Designing a minibinder against an SRPBCC domain-containing protein

The target is an SRPBCC domain-containing protein from Mycobacteriales, possibly one domain of a longer chain. Its binding site combines a short stretch of strand, several loops and part of a helix.

Target sequence: MLAREIRTEVRIAAPPQRVWAVLTDFGTYGQWNPFFVAVTGVAEPGAALSLRTKLFERSTPRNFAVTVRVADPARKLEWGGGLGIPRLMDGVHGFELTADGGGTAVRHYERLTGLLVPPAGRLVSTLEKRYLTLNDALRRRAEQIAP

Starting binder, 94 residues: DEDESLLLSTRLRLRSGLRLEIALYREDDVAFVFAFLEIGGVYTPLAALPVDDSSASSSDDDGVISEAALRAFNAAVSLFESIIDEVIEVRRRR

Computed backbone of the complex, before any changes:
Amino acid sequence: MLAREIRTEVRIAAPPQRVWAVLTDFGTYGQWNPFFVAVTGVAEPGAALSLRTKLFERSTPRNFAVTVRVADPARKLEWGGGLGIPRLMDGVHGFELTADGGGTAVRHYERLTGLLVPPAGRLVSTLEKRYLTLNDALRRRAEQIAP
Amino acid sequence: DEDESLLLSTRLRLRSGLRLEIALYREDDVAFVFAFLEIGGVYTPLAALPVDDSSASSSDDDGVISEAALRAFNAAVSLFESIIDEVIEVRRRR
């Protein structure tokens, strides 16, 4: 069974609880997130999420179904799978938050597993670029001081 | 309205009534063939295969599909039709 991991990091000058609040306020994703342009659902393990996703910068969005796997406040949000339908390729997408001197270190990752996981790293490098853009948007949103 | 990254897609209706979409995307000089399961407008990705499309020259339109990308797209259609149909044909036929 092949496995690939996309792993990015970003440092955010805001405490983990604020970063968590941004990540789990699914109704406002359309205001900041360039990859998941709309999300419906709740951040509770086992809950279904609908992710309206722009796969590439100039793509029209598609709706994807996933299930929340982990929702540990201020520490970890992870989703993956769908309706329990067997897959040739499966993905788990997550954010891990670690307190870092009054700010937050965020690991933003995706693990791809399955028989049709490509051996070439070009999918990984292409998605990594999208995830780095997401990270910058998350940082800007979490660091924003609302009047 | 118009997806600038999507070059080609085909939707397949399986005997169970499930729908599959095979989609060919391009980003920079790489083409990607995706297979999606679709239920009521909601997608589940089943596979993603990059295809090297760097041989496309500047004289080609962005809408021109290379022979390699077309072959990969067609192969994915055949593969997923075969796999999905076998699983679902466990049901009684009419």

All structures and binding outcomes here come from computational prediction, and none has been measured experimentally.

The binder lays its sheet across the site. Its third strand brings F32, F34 and F36 to a hydrophobic patch around target F56 and F64, and its fourth runs beside target N63. Target residues are always identified as such, and all others are the binder's. The parent sequence is the best design so far, on which each mutant is built.

With the starting design as the baseline, E27Q with Y43E leaves predicted affinity about level, and neither is kept. Q27 touches target F56 and T126 as the glutamate does. On the fourth strand, E43 trades tyrosine's packing against target R62 for a salt bridge and adds a backbone hydrogen bond to target A65. The charges are complementary, but this mutant shows no net benefit.

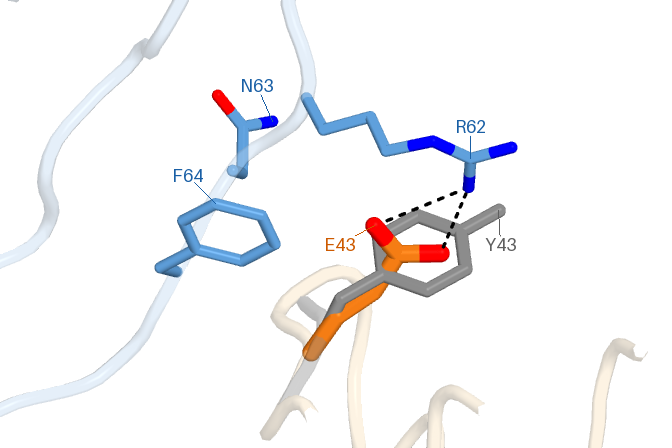
Y43E beside target R62, N63 and F64, with the old side chain gray, the new one orange and target residues blue. Here and below, any dashes link polar atoms that lie close in one sampled model; a bond that most other predictions lack is treated as absent in the text.

The V64A, A75S mutant is predicted to bind more strongly and becomes the parent sequence. Neither position, one in a loop and one in the helix, touches the target steadily before or after. Elsewhere, F34 gains target L123 and L46 gains target L83, while E27 loses target T126. Any effect is presumably indirect, perhaps through how the sheet settles.

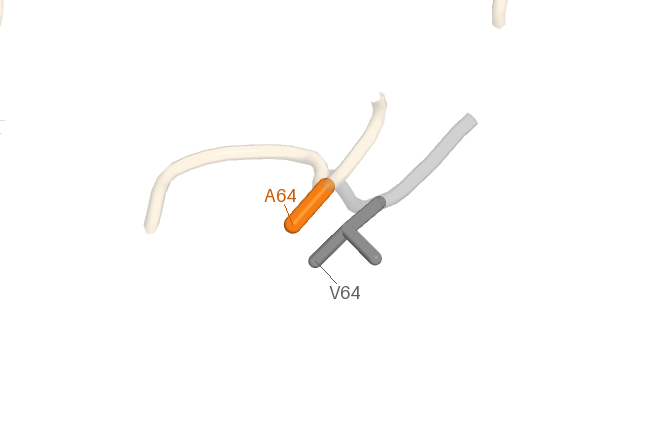
V64A, with no target residue close enough to be drawn.

Next come F34M and P45L, and predicted affinity is maintained, so the parent sequence stands. On the third strand, M34 gives up the ring's packing on target F56 and L123 and only grazes target L55. On the fourth, L45 moves from target F64 to target M89. The F34 ring seems dispensable, at least in this pairing.

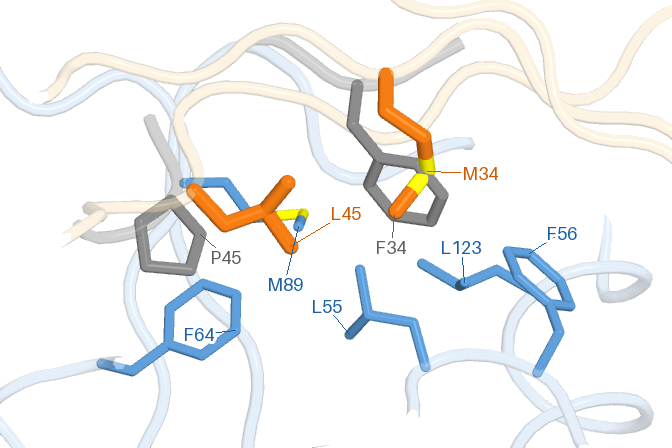
P45L and F34M with target L55, F56, F64, M89 and L123.

Against the parent sequence, F36K with D53N sharply lowers predicted affinity, leaving no reliable pose. In the parent, F36 lies against target R62 and F64, and loop residue D53 pairs with target R122. Lysine would put a positive charge beside an arginine, while asparagine cannot keep the salt bridge. Either could contribute.

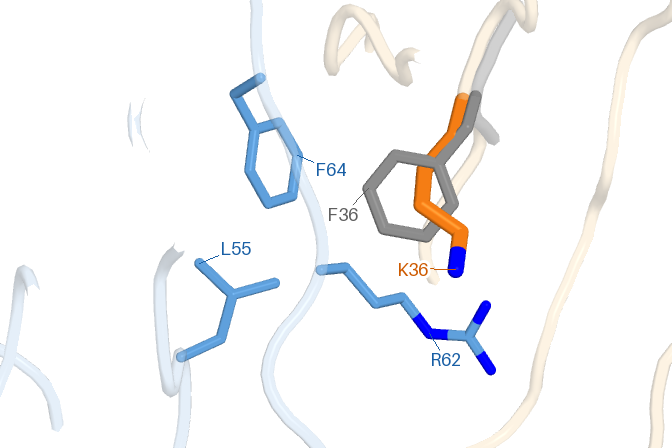
F36K with target L55, R62 and F64.

The E2Q, L46R mutant is a weaker predicted binder and is set aside. Position 2 only brushes target T60 in either form. L46 rests on target L83 and L88 and makes a backbone hydrogen bond to target M89, whereas R46 makes only glancing contacts. The pose shifts, and Y43 loses its backbone bond to target N63. A charged side chain probably suits this greasy spot poorly.

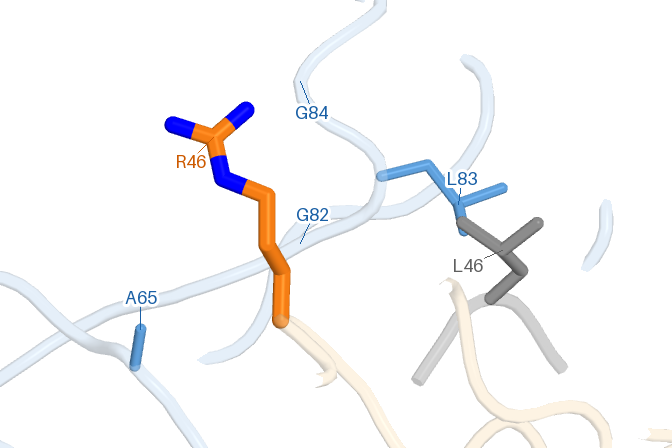
L46R near target A65, G82, L83 and G84, with the old binder laid onto the new pose.

With P45L, A56S and I83D, predicted affinity holds steady and the parent sequence is retained. L45 again exchanges target F64 for target M89, while positions 56 and 83 make no lasting contact. A48 and F80 lose their contacts with target L116 at no evident net cost. Leucine at 45 now looks tolerated in two combinations.

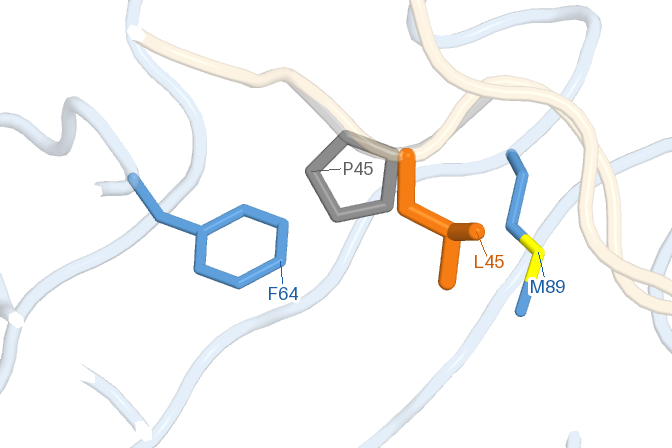
P45L with target F64 and M89.

Combining L6F, F32Y and E86D cuts predicted affinity steeply, and no dependable pose emerges. L6 only skims target R62 and E86 has no steady contact, but F32 nestles among target F56, R122, L123 and T126. An added hydroxyl may be hard to accommodate there, although the other substitutions could also disturb the binder.

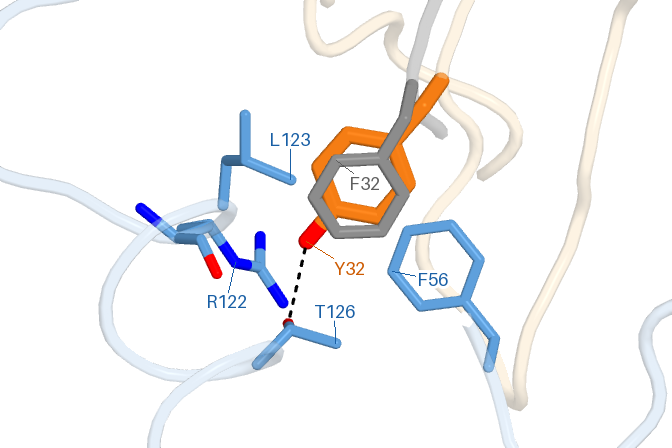
F32Y with target F56, R122, L123 and T126.

The E21W, P50M, R91W mutant is predicted to bind far more weakly than the parent sequence. On the second strand, W21 replaces a salt bridge to target R62 with packing. M50 leaves target P118 for target A120 and R122. In the helix, W91 spreads over target G84 through R87 but loses arginine's hydrogen bond to the target L83 backbone. The added bulk apparently fails to repay the lost polar interactions.

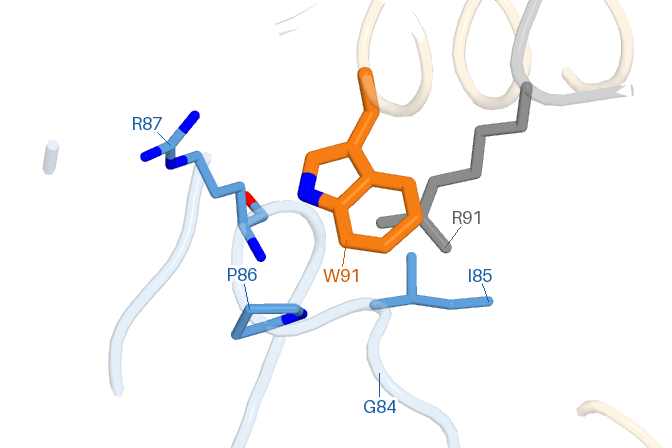
R91W with target G84, I85, P86 and R87, the old binder laid onto the new pose.

For D3E, E21F and F36K together, predicted affinity falls heavily and the binder cannot be placed with confidence. D3, near the N-terminus, normally hydrogen bonds to the target T60 backbone, and a longer acid may overshoot. The other two substitutions remove an acid and add a base beside target R62, which plausibly makes that arginine a hostile neighbour.

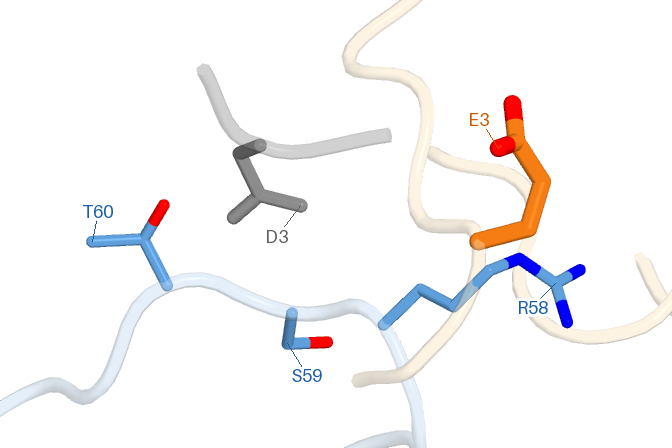
D3E near target R58, S59 and T60, with the mutant laid onto the earlier design's pose.

Relative to the parent sequence, F36Q with P50I greatly reduces predicted affinity. Q36 hydrogen bonds to target R62 and still touches target F64, but offers no aromatic face. I50 moves from target P118 to target L123, and nearby A48 loses its backbone bond to target L116. Both the missing ring and the disturbed strand end are plausible causes.

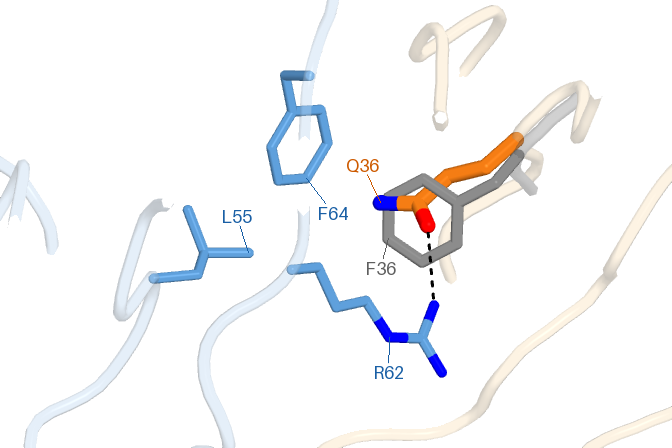
F36Q with target L55, R62 and F64.

The D3E, Y43K mutant is a much weaker predicted binder, with no trustworthy pose. In the parent sequence, Y43 packs against target F64 and pairs its backbone with target N63 and A65. Lysine here may be repelled by target R62, with which glutamate forms a salt bridge. D3E appears in both this and an earlier large loss, so it remains a suspect too.

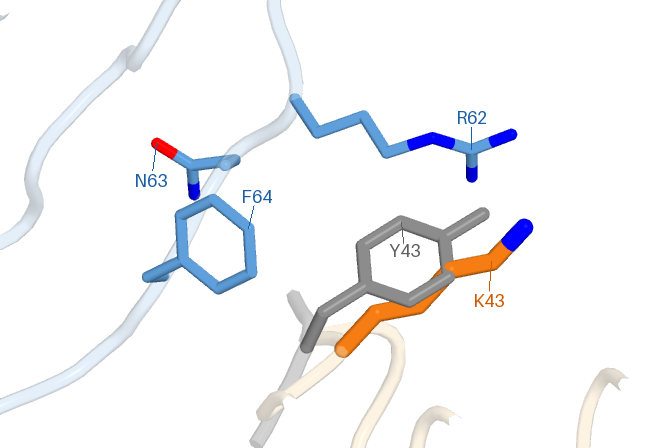
Y43K with target R62, N63 and F64.

With V30N, Y43D and A48V, predicted affinity improves, and all three enter the parent sequence. N30 touches target R122 as valine does. D43 forms a salt bridge with target R62 and keeps the backbone bond to target N63. V48 keeps its backbone bond to target L116 and trades target P118 for target M89, V117 and L123, apparently filling a hydrophobic recess. Credit cannot be assigned, especially as the similar salt bridge from E43 comes with no gain.

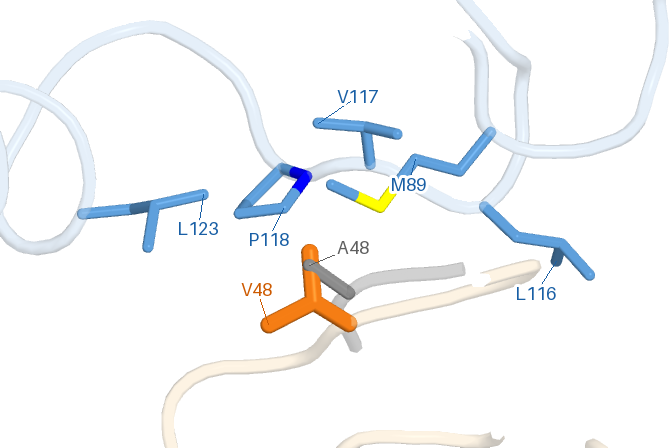
A48V with target M89, L116, V117, P118 and L123.

From this new baseline, D3T, F32W and A47M lower predicted affinity and are dropped. T3 loses the hydrogen bonds to target T60, and neighbouring E4 loses its salt bridge and backbone bond to target R58. W32 retains the phenylalanine's partners, while M47 leaves target L116 and scarcely reaches target M89. The rearranged N-terminal loop is a likely contributor.

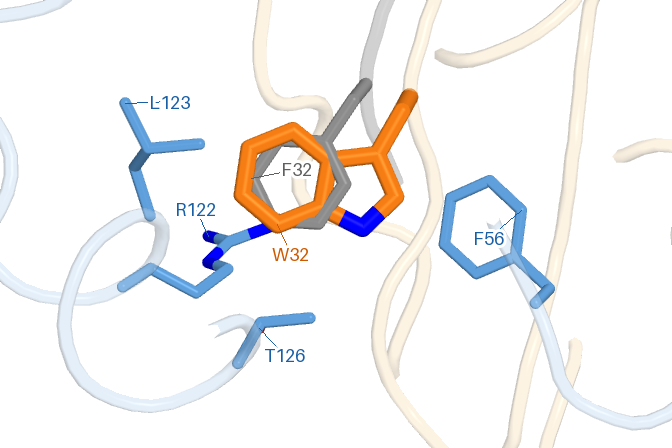
F32W with target F56, R122, L123 and T126.

The D28A, V48Q, R91E mutant is expected to bind less well than the parent sequence. A28 loses a marginal contact with target K129, and E91 still lies against target I85. Q48 holds the backbone bond and target L123 but exchanges target M89 and V117 for target P118. A polar amide probably fits this recess less well than valine.

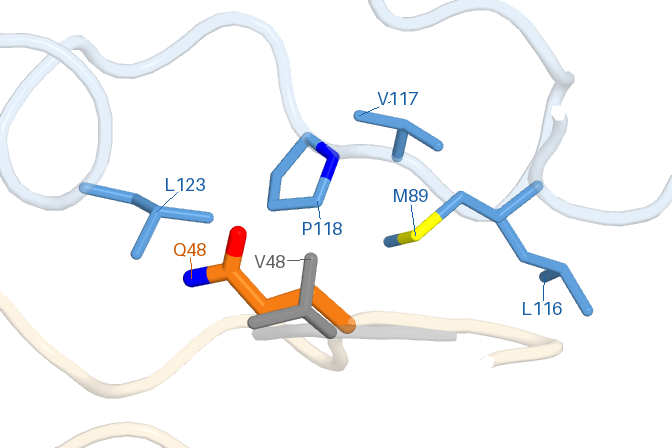
V48Q with target M89, L116, V117, P118 and L123.

For V42I, D43E and R91F, predicted affinity worsens, and the parent sequence stays. I42 keeps target A65 but loses target F64, E43 preserves the salt bridge to target R62, and F91 adds packing on target P86 and L88. Meanwhile L37 and L46 both lose target L83, and L46 also loses target L88. The larger side chains may displace useful packing.

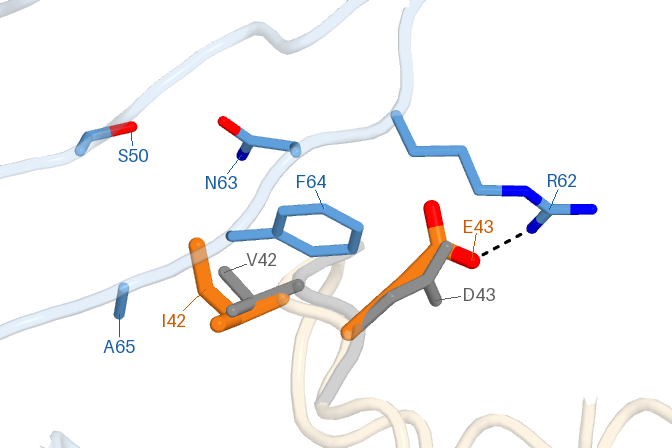
D43E and V42I with target S50, R62, N63, F64 and A65.

Compared with the parent sequence, P45I with P50A decreases predicted affinity. I45 keeps target F64 and M89, but A50 loses target P118. Backbone bonds from G41 to target N63 and from L46 to target M89 also disappear. These prolines may help shape the fourth strand, and the earlier tolerance of leucine at 45 points tentatively to position 50.

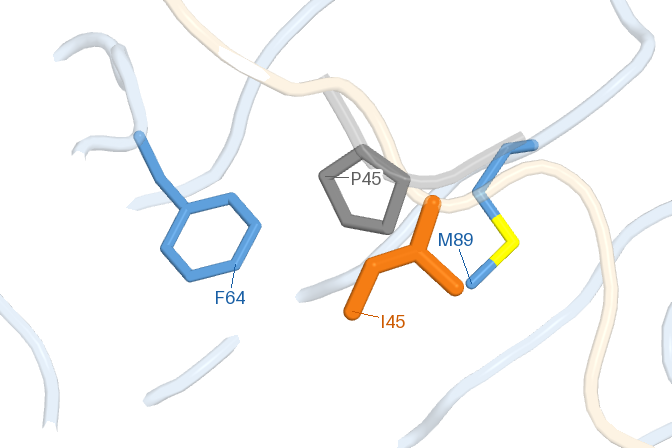
P45I with target F64 and M89.

The E4A, F36L, G41L mutant is predicted to bind far more weakly, with no credible pose. Alanine cannot keep the E4 salt bridge to target R58, leucine lacks the flat ring that F36 sets against target L55, R62 and F64, and replacing G41 may strain a loop that bonds to target N63. Their separate costs are unknown.

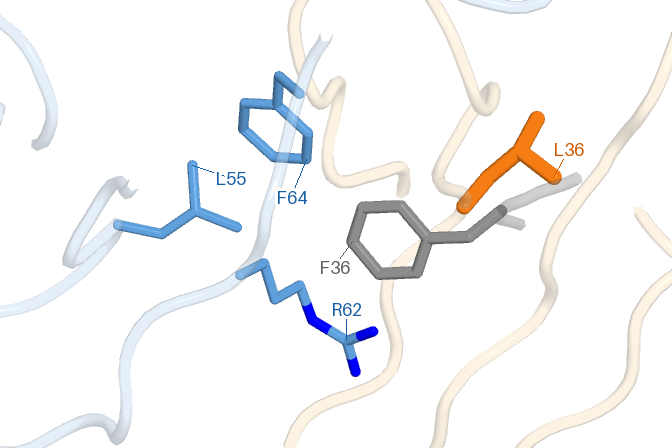
F36L near target L55, R62 and F64, with the mutant laid onto the earlier design's pose.

The best design overall carries V30N, Y43D, A48V, V64A and A75S. It is predicted to bind more strongly than the starting design, with a confidently modelled interface.

Final sequence: DEDESLLLSTRLRLRSGLRLEIALYREDDNAFVFAFLEIGGVDTPLAVLPVDDSSASSSDDDGAISEAALRAFNSAVSLFESIIDEVIEVRRRR

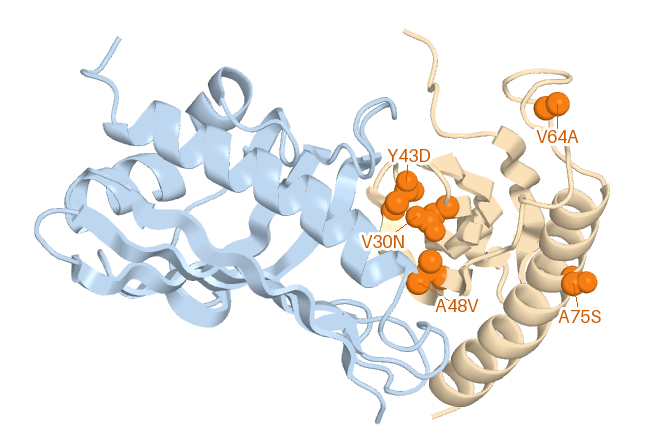
The final complex, with the target pale blue, the binder pale orange and side chains that differ from the start as orange spheres.

The predictions favor a hydrophobic sheet face bordered by acids, though every inference rests on combined substitutions. Phenylalanine is preferred at 36, against target L55, R62 and F64, and at 32, between target F56 and the target helix. The fourth strand does best with leucine at 46 against target L83 and L88, valine at 48 near target M89, V117 and L123, and proline at 50 against target P118, with its backbone bonds to target N63, M89 and L116 intact. E21 and D43 complement target R62, while D3 and E4 hold target T60 and R58.

Positions 34 and 45 appear more forgiving. The predictions argue against lysine near target R62, charged or polar side chains at 36, 46 and 48, and aromatic replacements for E21. Every mutant that alters D3, P50 or R91 also has lower predicted affinity, so these residues are best retained until tested singly.